# Substitutions in an antibody Fv against an XRE-family regulator

The target is a transcriptional regulator with an XRE-family HTH domain, from Pseudochelatococcus contaminans.

Target sequence: MITPTQSKMARAALDWSIRDLARQAAVGVSTVTRFENGQGEPIPATVQAIKLALEAEGIRFTEHGVEMPALGGNDE

Starting Fv (heavy chain H: and light chain L:, each numbered sequentially; target residues carry no prefix): VH: EVQLVESGGGLVQPKGSLKLSCATSGFTFSDHIMHWVRQAPGKDLEWVARIQNEYVGYATYYAASVKDRITISRDDSQSMLYLEMNSLRSEDTAMYYCVRAVIGRGGSTMSFWGQGTTLTVSS VL: EIQMTQTTSSLSASLGDRVTISCRASQDISKFLNWYQQQPDGAVKLLIYYTNNLHSGVPSRFSGSGSGTDYSLTITNLEQEDIATYFCQQRFGLPLTFGGGTKLEIK

Computed backbone of the complex, before any changes:
């Protein structure tokens, strides 16, 4: 499962609000908020939906962070 | 310099098959989500298919209009994208574009397009 | 699927003019909207992504705006090279969909 910090890092990289992520992952805004704030017990299916929504954009989750392999193109 | 060069278009009969290719260079192909987009003569652009990079297992997604007749694939070692099309119909007549996505603000964007290759399905 | 509508199919304008091209989505797409230029020879280039971000190499006379369902592309100081068809495209959801295009001609 990805961590709250990784979710925040990915959103920042995409310039997504919590609402944007919630809409893309088809979960509630409050659900994303609680997850990213470390509040309550994370539901594995919800965390997976958030992860898949971010990965669909090309985000790569590493052990301690986030990568964007195809960021802006290397050879414009 | 970034290049996307489509090939393999031509004239085919209905119910025939064709495999389009896109040779790429000038970027790290394996990092990128790739797409095919088509445009029938005088019509709108239509997204056809997407293939993810290796990190997410090369997951594929297809437009409903082409589902079950089309396979998108890639060969990262050769920097090649492919579109295999079967059971061709007159509606498949179009210019086909190879498209490279990049990540930026707002997510993944279909940023770089090849010049296209024309597929004509004759009656 | 999300329908993208460009009600103006063609525009004529003079060199140096300012034009605005409109695009409407069938639902709120939260600024997940791109603009593309298609040359008469068929070549396609990204102009604007995520509503208002210029793609690398695109002249600053191009700009984008909008939110919710309503978006626009503005071109100032029209030049001869701007003769093209302009398409909006949503990336809020799959399938990715394009507007019908607006053909720009210069008088």
């Amino acid at each position: 499962m990805i961590t709250p910090t990784q979710s925040k890092m990915a959103r920042a990289a995409l310039d997504w609000s919590i609402r944007d992520l919630a809409r893309q992952a088809a979960v509630g805004v409050s659900t994303v908020t609680r997850f990213e704030n470390g509040q309550g017990e994370p539901i594995p299916a919800t965390v997976q939906a958030i992860k898949l929504a971010l990965e669909a954009e090309g985000i790569r989750f590493t052990e301690h962070g986030v990568e964007m392999p195809a960021l802006g193109g290397n050879d414009e | 310099e970034v290049q996307l060069v489509e090939s393999g278009g031509g004239l085919v009969q209905p119910k025939g098959s064709l495999k389009l290719s896109c040779a790429t260079s000038g970027f790290t192909f394996s990092d990128h989500i790739m797409h095919w987009v088509r445009q029938a003569p005088g019509k709108d652009l239509e997204w056809v298919a997407r293939i993810q990079n290796e990190y997410v297992g090369y997951a594929t997604y297809y437009a409903a209009s082409v589902k079950d007749r089309i396979t998108i694939s890639r060969d990262d070692s050769q920097s090649m994208l492919y579109l295999e099309m079967n059971s061709l119909r007159s509606e498949d007549t179009a210019m086909y574009y190879c498209v490279r996505a990049v990540i930026g603000r707002g997510g993944s964007t279909m940023s770089f397009w090849g010049q296209g290759t024309t597929l004509t399905v004759s009656s | 699927e999300i329908q993208m509508t460009q009600t103006t199919s063609s525009l004529s304008a003079s060199l140096g003019d300012r034009v605005t091209i409109s695009c409407r989505a069938s639902q709120d797409i939260s600024k997940f909207l791109n603009w593309y230029q298609q040359q008469p020879d068929g070549a396609v280039k990204l102009l604007i992504y995520y509503t208002n971000n210029l793609h690398s190499g695109v002249p600053s006379r191009f700009s984008g705006s909008g939110s919710g369902t309503d978006y626009s592309l503005t071109i100032t100081n029209l030049e001869q090279e701007d003769i093209a068809t302009y398409f909006c495209q949503q990336r809020f959801g799959l399938p990715l969909t394009f507007g019908g295009g607006t053909k720009l001609e210069i008088k």

All structures and outcomes here are computed predictions, and none has been confirmed by experiment.

## Trial 1: H:Q52N and H:S111D

H:Q52, in CDR-H2, hydrogen-bonds to the backbone of A56, while H:S111, in CDR-H3, has no steady target contact. Predicted status of the pair: affinity greatly diminished versus the reference, the best design so far and here the starting Fv.

The variant has no reliable docked structure. Asparagine shortens the amide's reach and aspartate adds a charge, but neither can be singled out as the cause.

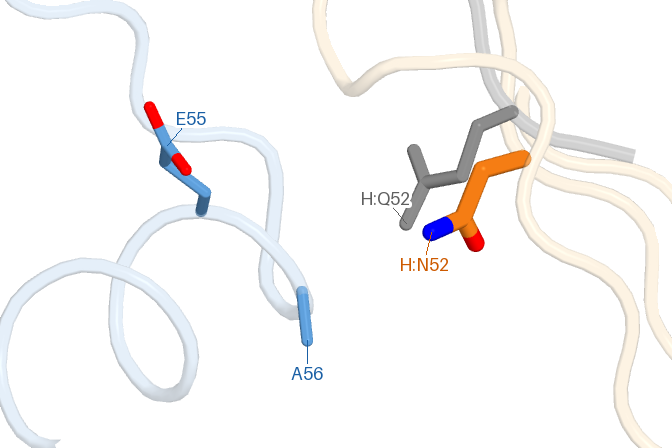
H:Q52N near E55 and A56, with the old side chain in gray, the new one in orange and target residues in blue. Dashes in these pictures mark polar contacts in a single prediction; only those that persist from model to model count as bonds in the text.

## Trial 2: H:F27N and H:G106T

H:F27, in CDR-H1, has no lasting contact with the target. H:G106, in CDR-H3, hydrogen-bonds through its backbone to W16 and the main chain of L14. Variant versus reference in predicted binding: a large advantage to the reference.

Docking becomes uncertain. Threonine may hinder the close backbone approach that glycine allows, and losing the phenylalanine could also unsettle CDR-H1.

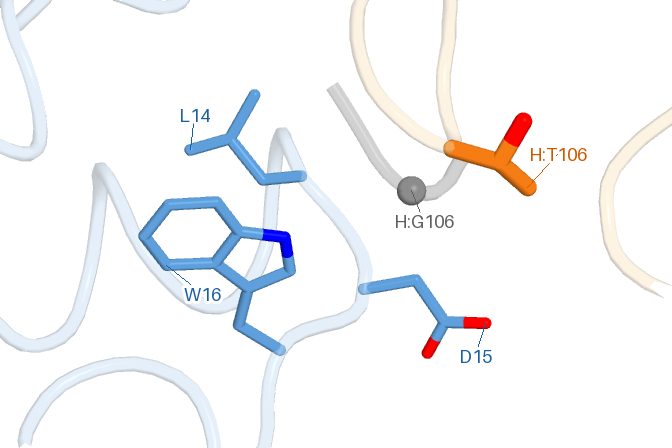
H:G106T beside L14, D15 and W16.

## Trial 3: H:Q52K and H:I103Y

H:Q52 bonds to the A56 backbone. H:I103, in CDR-H3, rests against G58, M68 and A70 and pairs its main chain with A70 and G72. Basically, these substitutions push predicted binding far downward.

No dependable pose emerges. Tyrosine may be too large for the isoleucine's site, although replacing a neutral amide with lysine could matter too.

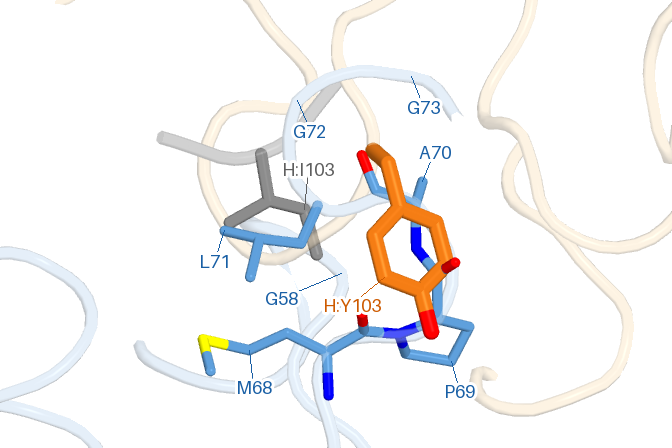
H:I103Y overlaid on the reference pose, near G58 and M68 through G73.

## Trial 4: H:D31Y and H:S108Y

H:D31, in CDR-H1, lies against P69. H:S108, in CDR-H3, touches E57 and bonds to it through its own backbone. With both tyrosines in place, the binder is predicted to underperform the reference badly.

The complex cannot be placed with confidence. Either ring could crowd a surface previously met by a small residue.

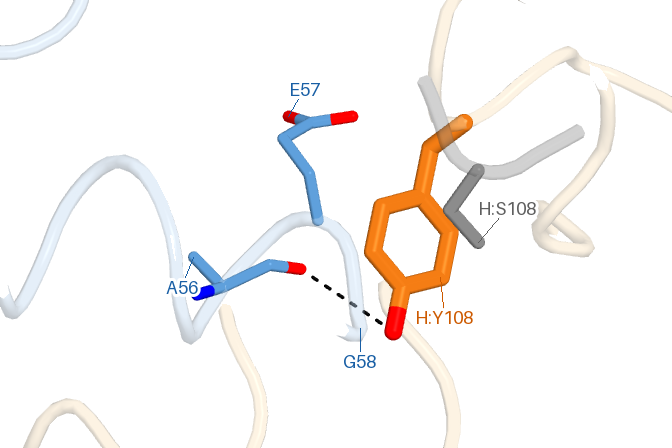
H:S108Y next to A56, E57 and G58.

## Trial 5: H:Q52N and H:V102N

H:Q52 reaches the A56 backbone, and H:V102, in CDR-H3, sits against G72. Predicted status: affinity diminished versus the reference.

H:N52 finds no steady partner, H:N102 only grazes A70, G72 and G73, and L:F32 loses contact with Q24. A polar amide may be a poor replacement for valine's compact nonpolar surface, though its effect is not separable here.

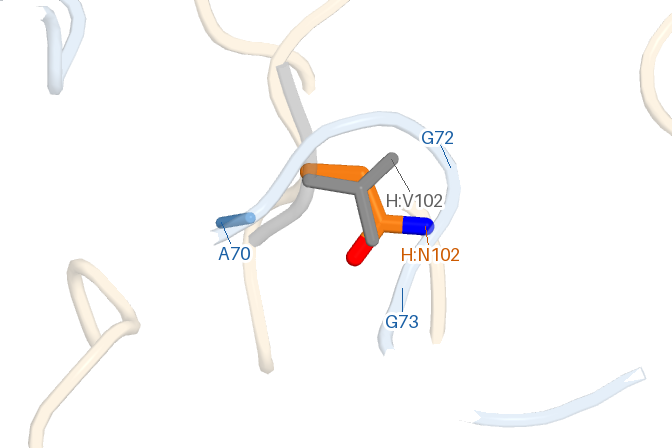
H:V102N alongside A70, G72 and G73.

## Trial 6: H:I103T and L:D28N

H:I103 covers G58, M68 and A70. L:D28, in CDR-L1, meets R23 with a salt bridge, packing and a backbone hydrogen bond. In predicted binding, the reference has a wide advantage over this pair.

There is no trustworthy pose to inspect. Threonine keeps isoleucine's branching but offers less nonpolar surface, and asparagine gives up the charge facing R23, so either could contribute.

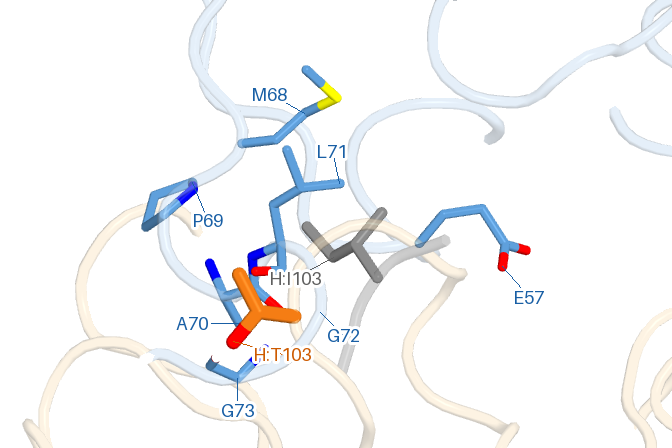
H:I103T superimposed on the reference pose, near E57 and M68 through G73.

## Trial 7: H:G104R and H:S111D

Both positions are in CDR-H3, where H:G104 brushes A13 and L14 and H:S111 has no steady contact. Basically, the pair pushes predicted binding upward, and the variant becomes the reference.

H:R104 hydrogen-bonds to the L71 backbone, and neighboring H:R105 gains a salt bridge with D15, while H:V102 loses its packing on G72. A long polar side chain plausibly reaches a target loop that glycine cannot. H:D111 makes no steady contact but may act indirectly, and its presence shows that the aspartate of trial 1 can be tolerated.

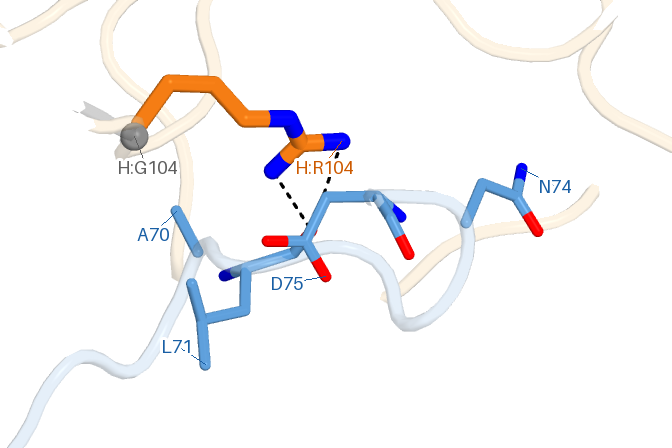
H:G104R with A70, L71, N74 and D75.

## Trial 8: H:G106W and L:D28R

H:G106 bonds through its backbone to L14 and W16, and L:D28 forms a salt bridge with R23. With these substitutions in place, the binder is expected to fall far short of the reference.

No clear binding geometry results. Tryptophan adds great bulk at a close backbone contact, and the new arginine would face the like charge of R23.

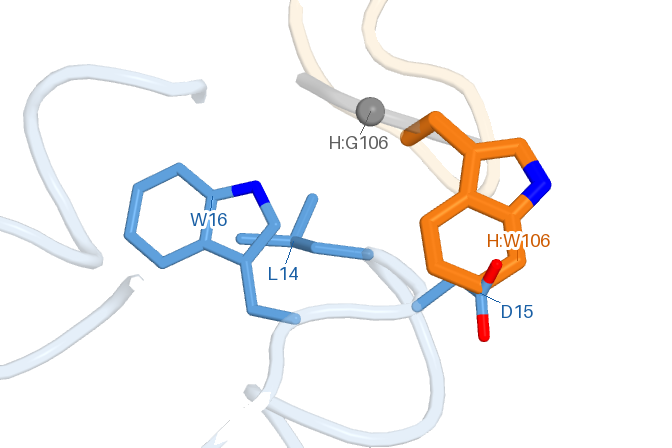
H:G106W laid onto the reference pose beside L14, D15 and W16.

## Trial 9: H:R104F and H:G106N

H:R104 bonds to the L71 backbone, and H:G106 to L14 and W16. Predicted status: affinity sharply diminished versus the reference.

H:F104 settles against G72, and H:N106 keeps the W16 bond but loses the L14 bond. H:R105 lets go of D15. Added contacts, from H:V102 to G72 and from H:I103 to E57 and G72, do not compensate. The losses suggest that a side chain at H:106 disturbs the fit along L14 to W16, although the phenylalanine also removes a polar contact.

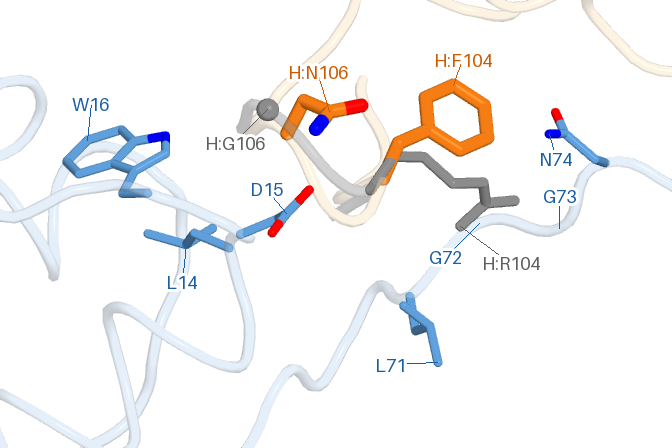
H:R104F and H:G106N with L14 through W16 and L71 through N74.

## Trial 10: H:R50L and H:V102F

H:R50, in CDR-H2, only skims A56, and H:V102 now lightly touches A70 and L71. Variant versus reference in modelled binding: a large advantage to the reference.

The pose is unresolved, and such faint contacts do not explain why. These residues may help shape the binder's own loops.

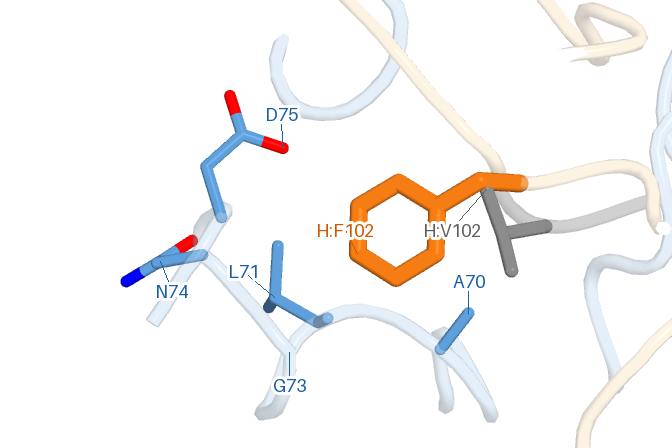
H:V102F near A70, L71, G73, N74 and D75.

## Trial 11: H:G107Y and L:R91H

H:G107, in CDR-H3, lies just within reach of L14, W16 and E57. L:R91, in CDR-L3, forms a salt bridge with E57. Basically, the pair drives predicted binding steeply downward.

The variant lacks a convincing pose. Histidine is shorter than arginine and mostly neutral, so it is unlikely to keep the bridge, and tyrosine may not fit the glycine's space.

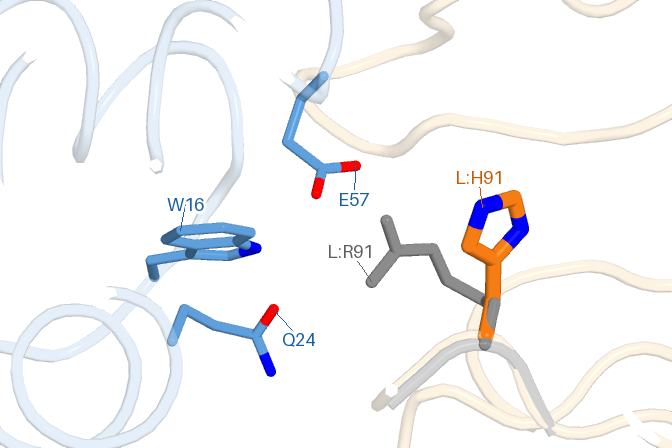
L:R91H overlaid on the reference pose, with W16, Q24 and E57.

## Trial 12: H:I103W and H:S108K

H:I103 packs against G58, M68 and A70 and pairs with the A70 backbone, while H:S108 holds E57. With both substitutions in place, the binder is predicted to trail the reference by a wide margin.

Docking is unreliable. Lysine might complement E57 in charge, but both new residues are larger, and crowding would fit the earlier tyrosine results at these positions.

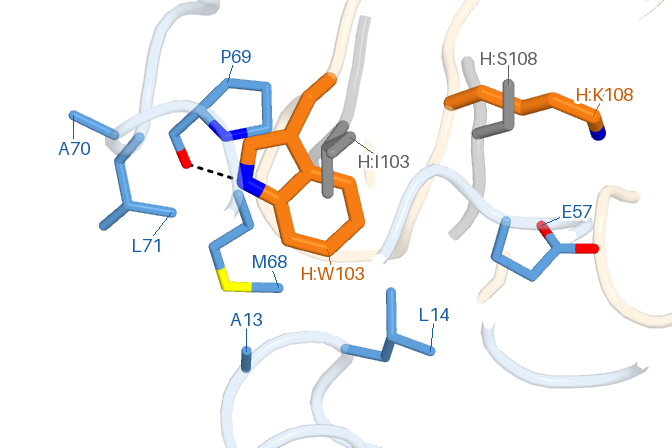
H:I103W and H:S108K near A13, L14, E57 and M68 through L71.

## Trial 13: H:R104G and H:G107V

H:R104 bonds to the L71 backbone, and H:G107 grazes L14, W16 and E57. Predicted status: affinity much diminished versus the reference.

No well-defined complex forms. The starting Fv docks with glycine at H:104, so suspicion falls more on the branched valine, though the reversion may cost something too.

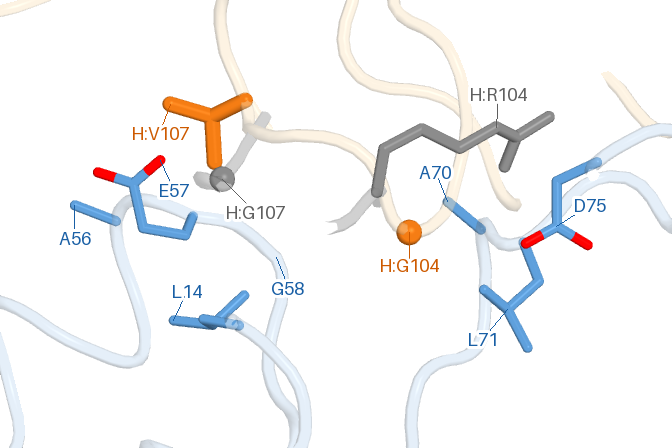
H:R104G and H:G107V laid onto the reference pose, near L14, A56 through G58, A70, L71 and D75.

## Trial 14: L:F32V and L:F92S

L:F32, in CDR-L1, lies against W16 and D20. L:F92, in CDR-L3, packs against R23 and bonds to Q24 through its backbone. Pair versus reference in predicted binding: the reference wins by a long way.

The placement becomes doubtful. Removing both rings probably leaves this patch poorly covered, but their separate contributions are unknown.

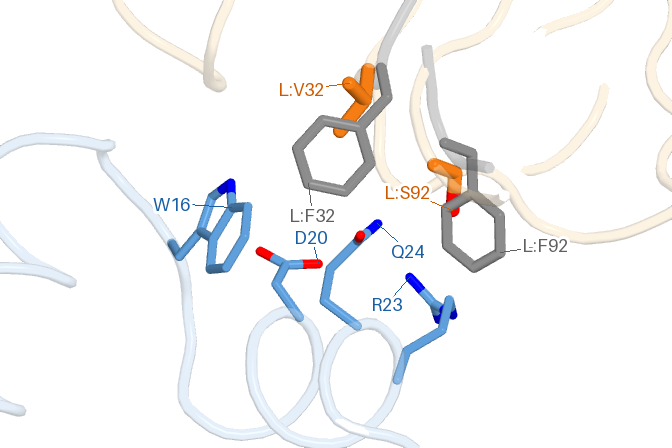
L:F92S and L:F32V facing W16, D20, R23 and Q24.

## Trial 15: H:N53L and L:F92T

H:N53, in CDR-H2, just brushes G58, and L:F92 contacts R23 and Q24. Basically, these substitutions move predicted binding upward, and both pass into the new reference.

L:T92 retains the R23 packing and the backbone bond to Q24, so a ring is unnecessary here. H:L53 still only brushes G58. Nearby, H:I33 gains packing against E57 and H:Q52 against A56, and H:Y55 gains a hydrogen bond to E55. Contacts from H:D31 to A70 and H:Y55 to P69 disappear, as does the L:D28 salt bridge. The gain may reflect closer seating on the E55 to E57 helical segment, though neither substitution can claim it alone.

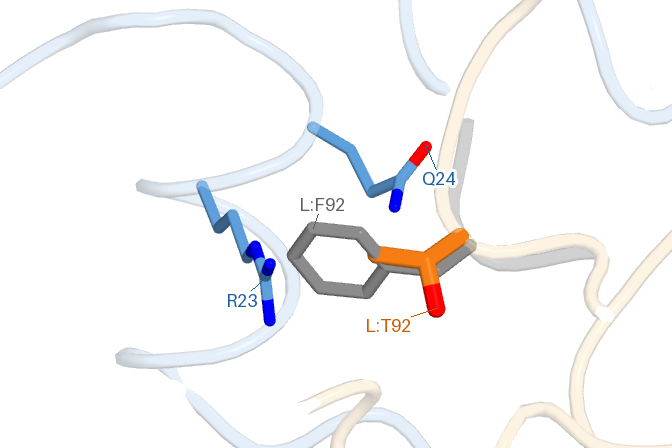
L:F92T beside R23 and Q24.

## Trial 16: H:Y55N and H:A101V

H:Y55, in CDR-H2, packs against E55 and R60 and hydrogen-bonds to E55 and the F61 backbone. H:A101, in CDR-H3, grazes A70. With this pair in place, the binder is predicted to underperform the reference.

H:N55 keeps only the R60 packing, and H:V101 still just grazes A70. H:I103 gains contact with L71 and H:S108 a bond to E57, but H:Q52 loses its A56 bond and L:Y50 its D15 packing. Asparagine is probably too short to span the tyrosine's partners.

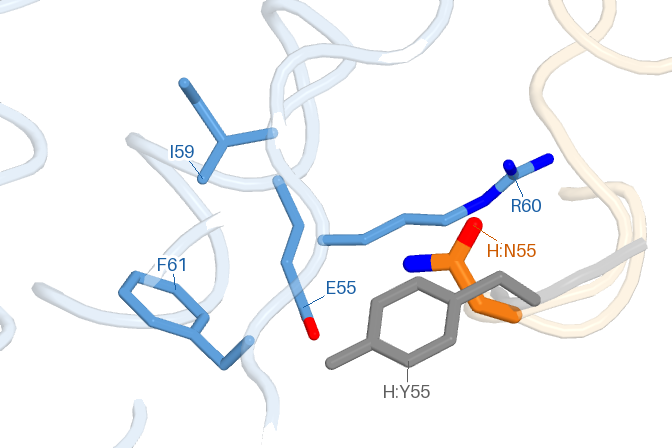
H:Y55N with E55, I59, R60 and F61.

## Trial 17: H:Q52N and H:R104Q

H:Q52 packs against A56 and bonds to its backbone, and H:R104 bonds to the L71 backbone. Predicted status: affinity improved over the reference, which this variant replaces.

H:N52 bonds to the E55 backbone instead, and H:Q104 rests against G72. H:V102 packing and H:I103 backbone pairing return at G72, and H:I33 gains contact with G58. Glutamine may let CDR-H3 lie closer to this target loop, so neither arginine's charge nor its L71 bond seems essential. H:Q52N also appears in trials 1 and 5, so its effect may depend on the surrounding sequence or be outweighed by its partner's.

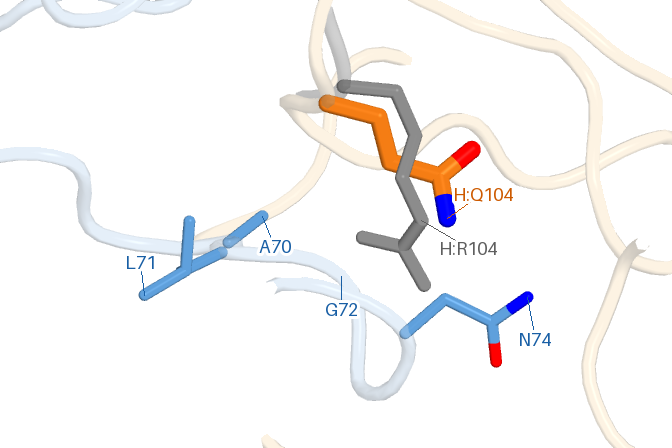
H:R104Q near A70, L71, G72 and N74.

## Trial 18: H:A101Y and H:V102N

H:A101 lightly touches A70, and H:V102 packs against G72. Variant versus reference in predicted binding: a large advantage to the reference.

H:Y101 only brushes A56, and H:N102 skims A70 through N74. H:I103 loses its backbone pairing with A70 and G72, and H:Y55 its bond to E55, despite a new H:S108 bond to E57 and L:F32 packing against Q24. Extra bulk at H:101, polarity at H:102 or both may displace CDR-H3.

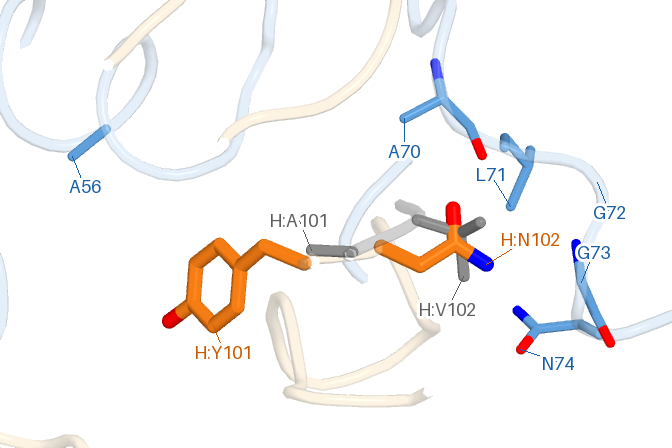
H:V102N and H:A101Y with A56 and A70 through N74.

## The resulting design

The best design overall comes from trial 17 and carries H:Q52N, H:N53L, H:G104Q, H:S111D and L:F92T. It has a confidently modelled interface and is predicted to bind far better than the starting Fv.

Final sequence: VH: EVQLVESGGGLVQPKGSLKLSCATSGFTFSDHIMHWVRQAPGKDLEWVARINLEYVGYATYYAASVKDRITISRDDSQSMLYLEMNSLRSEDTAMYYCVRAVIQRGGSTMDFWGQGTTLTVSS VL: EIQMTQTTSSLSASLGDRVTISCRASQDISKFLNWYQQQPDGAVKLLIYYTNNLHSGVPSRFSGSGSGTDYSLTITNLEQEDIATYFCQQRTGLPLTFGGGTKLEIK

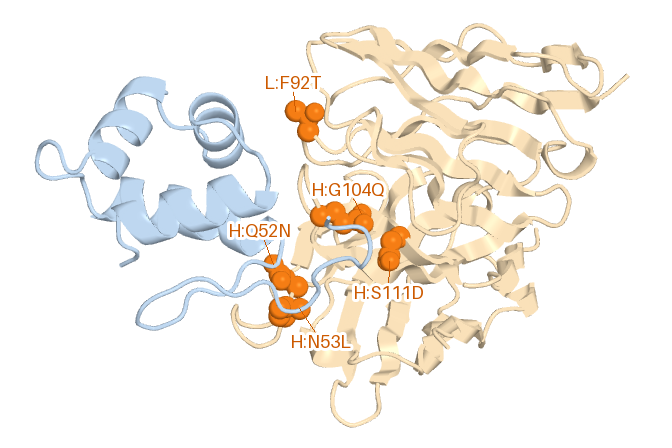
The whole final complex, with the target in pale blue, the binder in pale orange and side chains that differ from the start as orange spheres.

## What this target wants from a binder

The predictions favor a CDR-H3 that lies close to the target's loop backbones, although paired substitutions make each single-position preference an inference. H:I103 supplies a medium-sized nonpolar side chain against G58, M68 and A70 while its main chain pairs with A70 and G72. Beside it, the favored residues are a small H:A101, a compact nonpolar H:V102 and a flexible polar H:Q104. Glycines at H:106 and H:107 and a small H:S108 suit the tight approach to L14, W16 and E57.

Around that loop, the predictions favor positive charges at H:R105 and L:R91 for D15 and E57, a tyrosine at H:55 spanning E55, R60 and F61, and an amide at H:52 for the nearby helical backbone. L:F32 provides an aromatic surface for W16 and D20, and L:Y50 bonds to D15. Threonine suffices at L:92 for R23 and Q24.

The changes to avoid, on these predictions, are added bulk at H:101 to H:103 or H:106 to H:108, small polar replacements for H:V102, H:I103 or H:Y55, a positive charge at L:28 facing R23, and loss of the L:R91 charge or the L:F32 ring.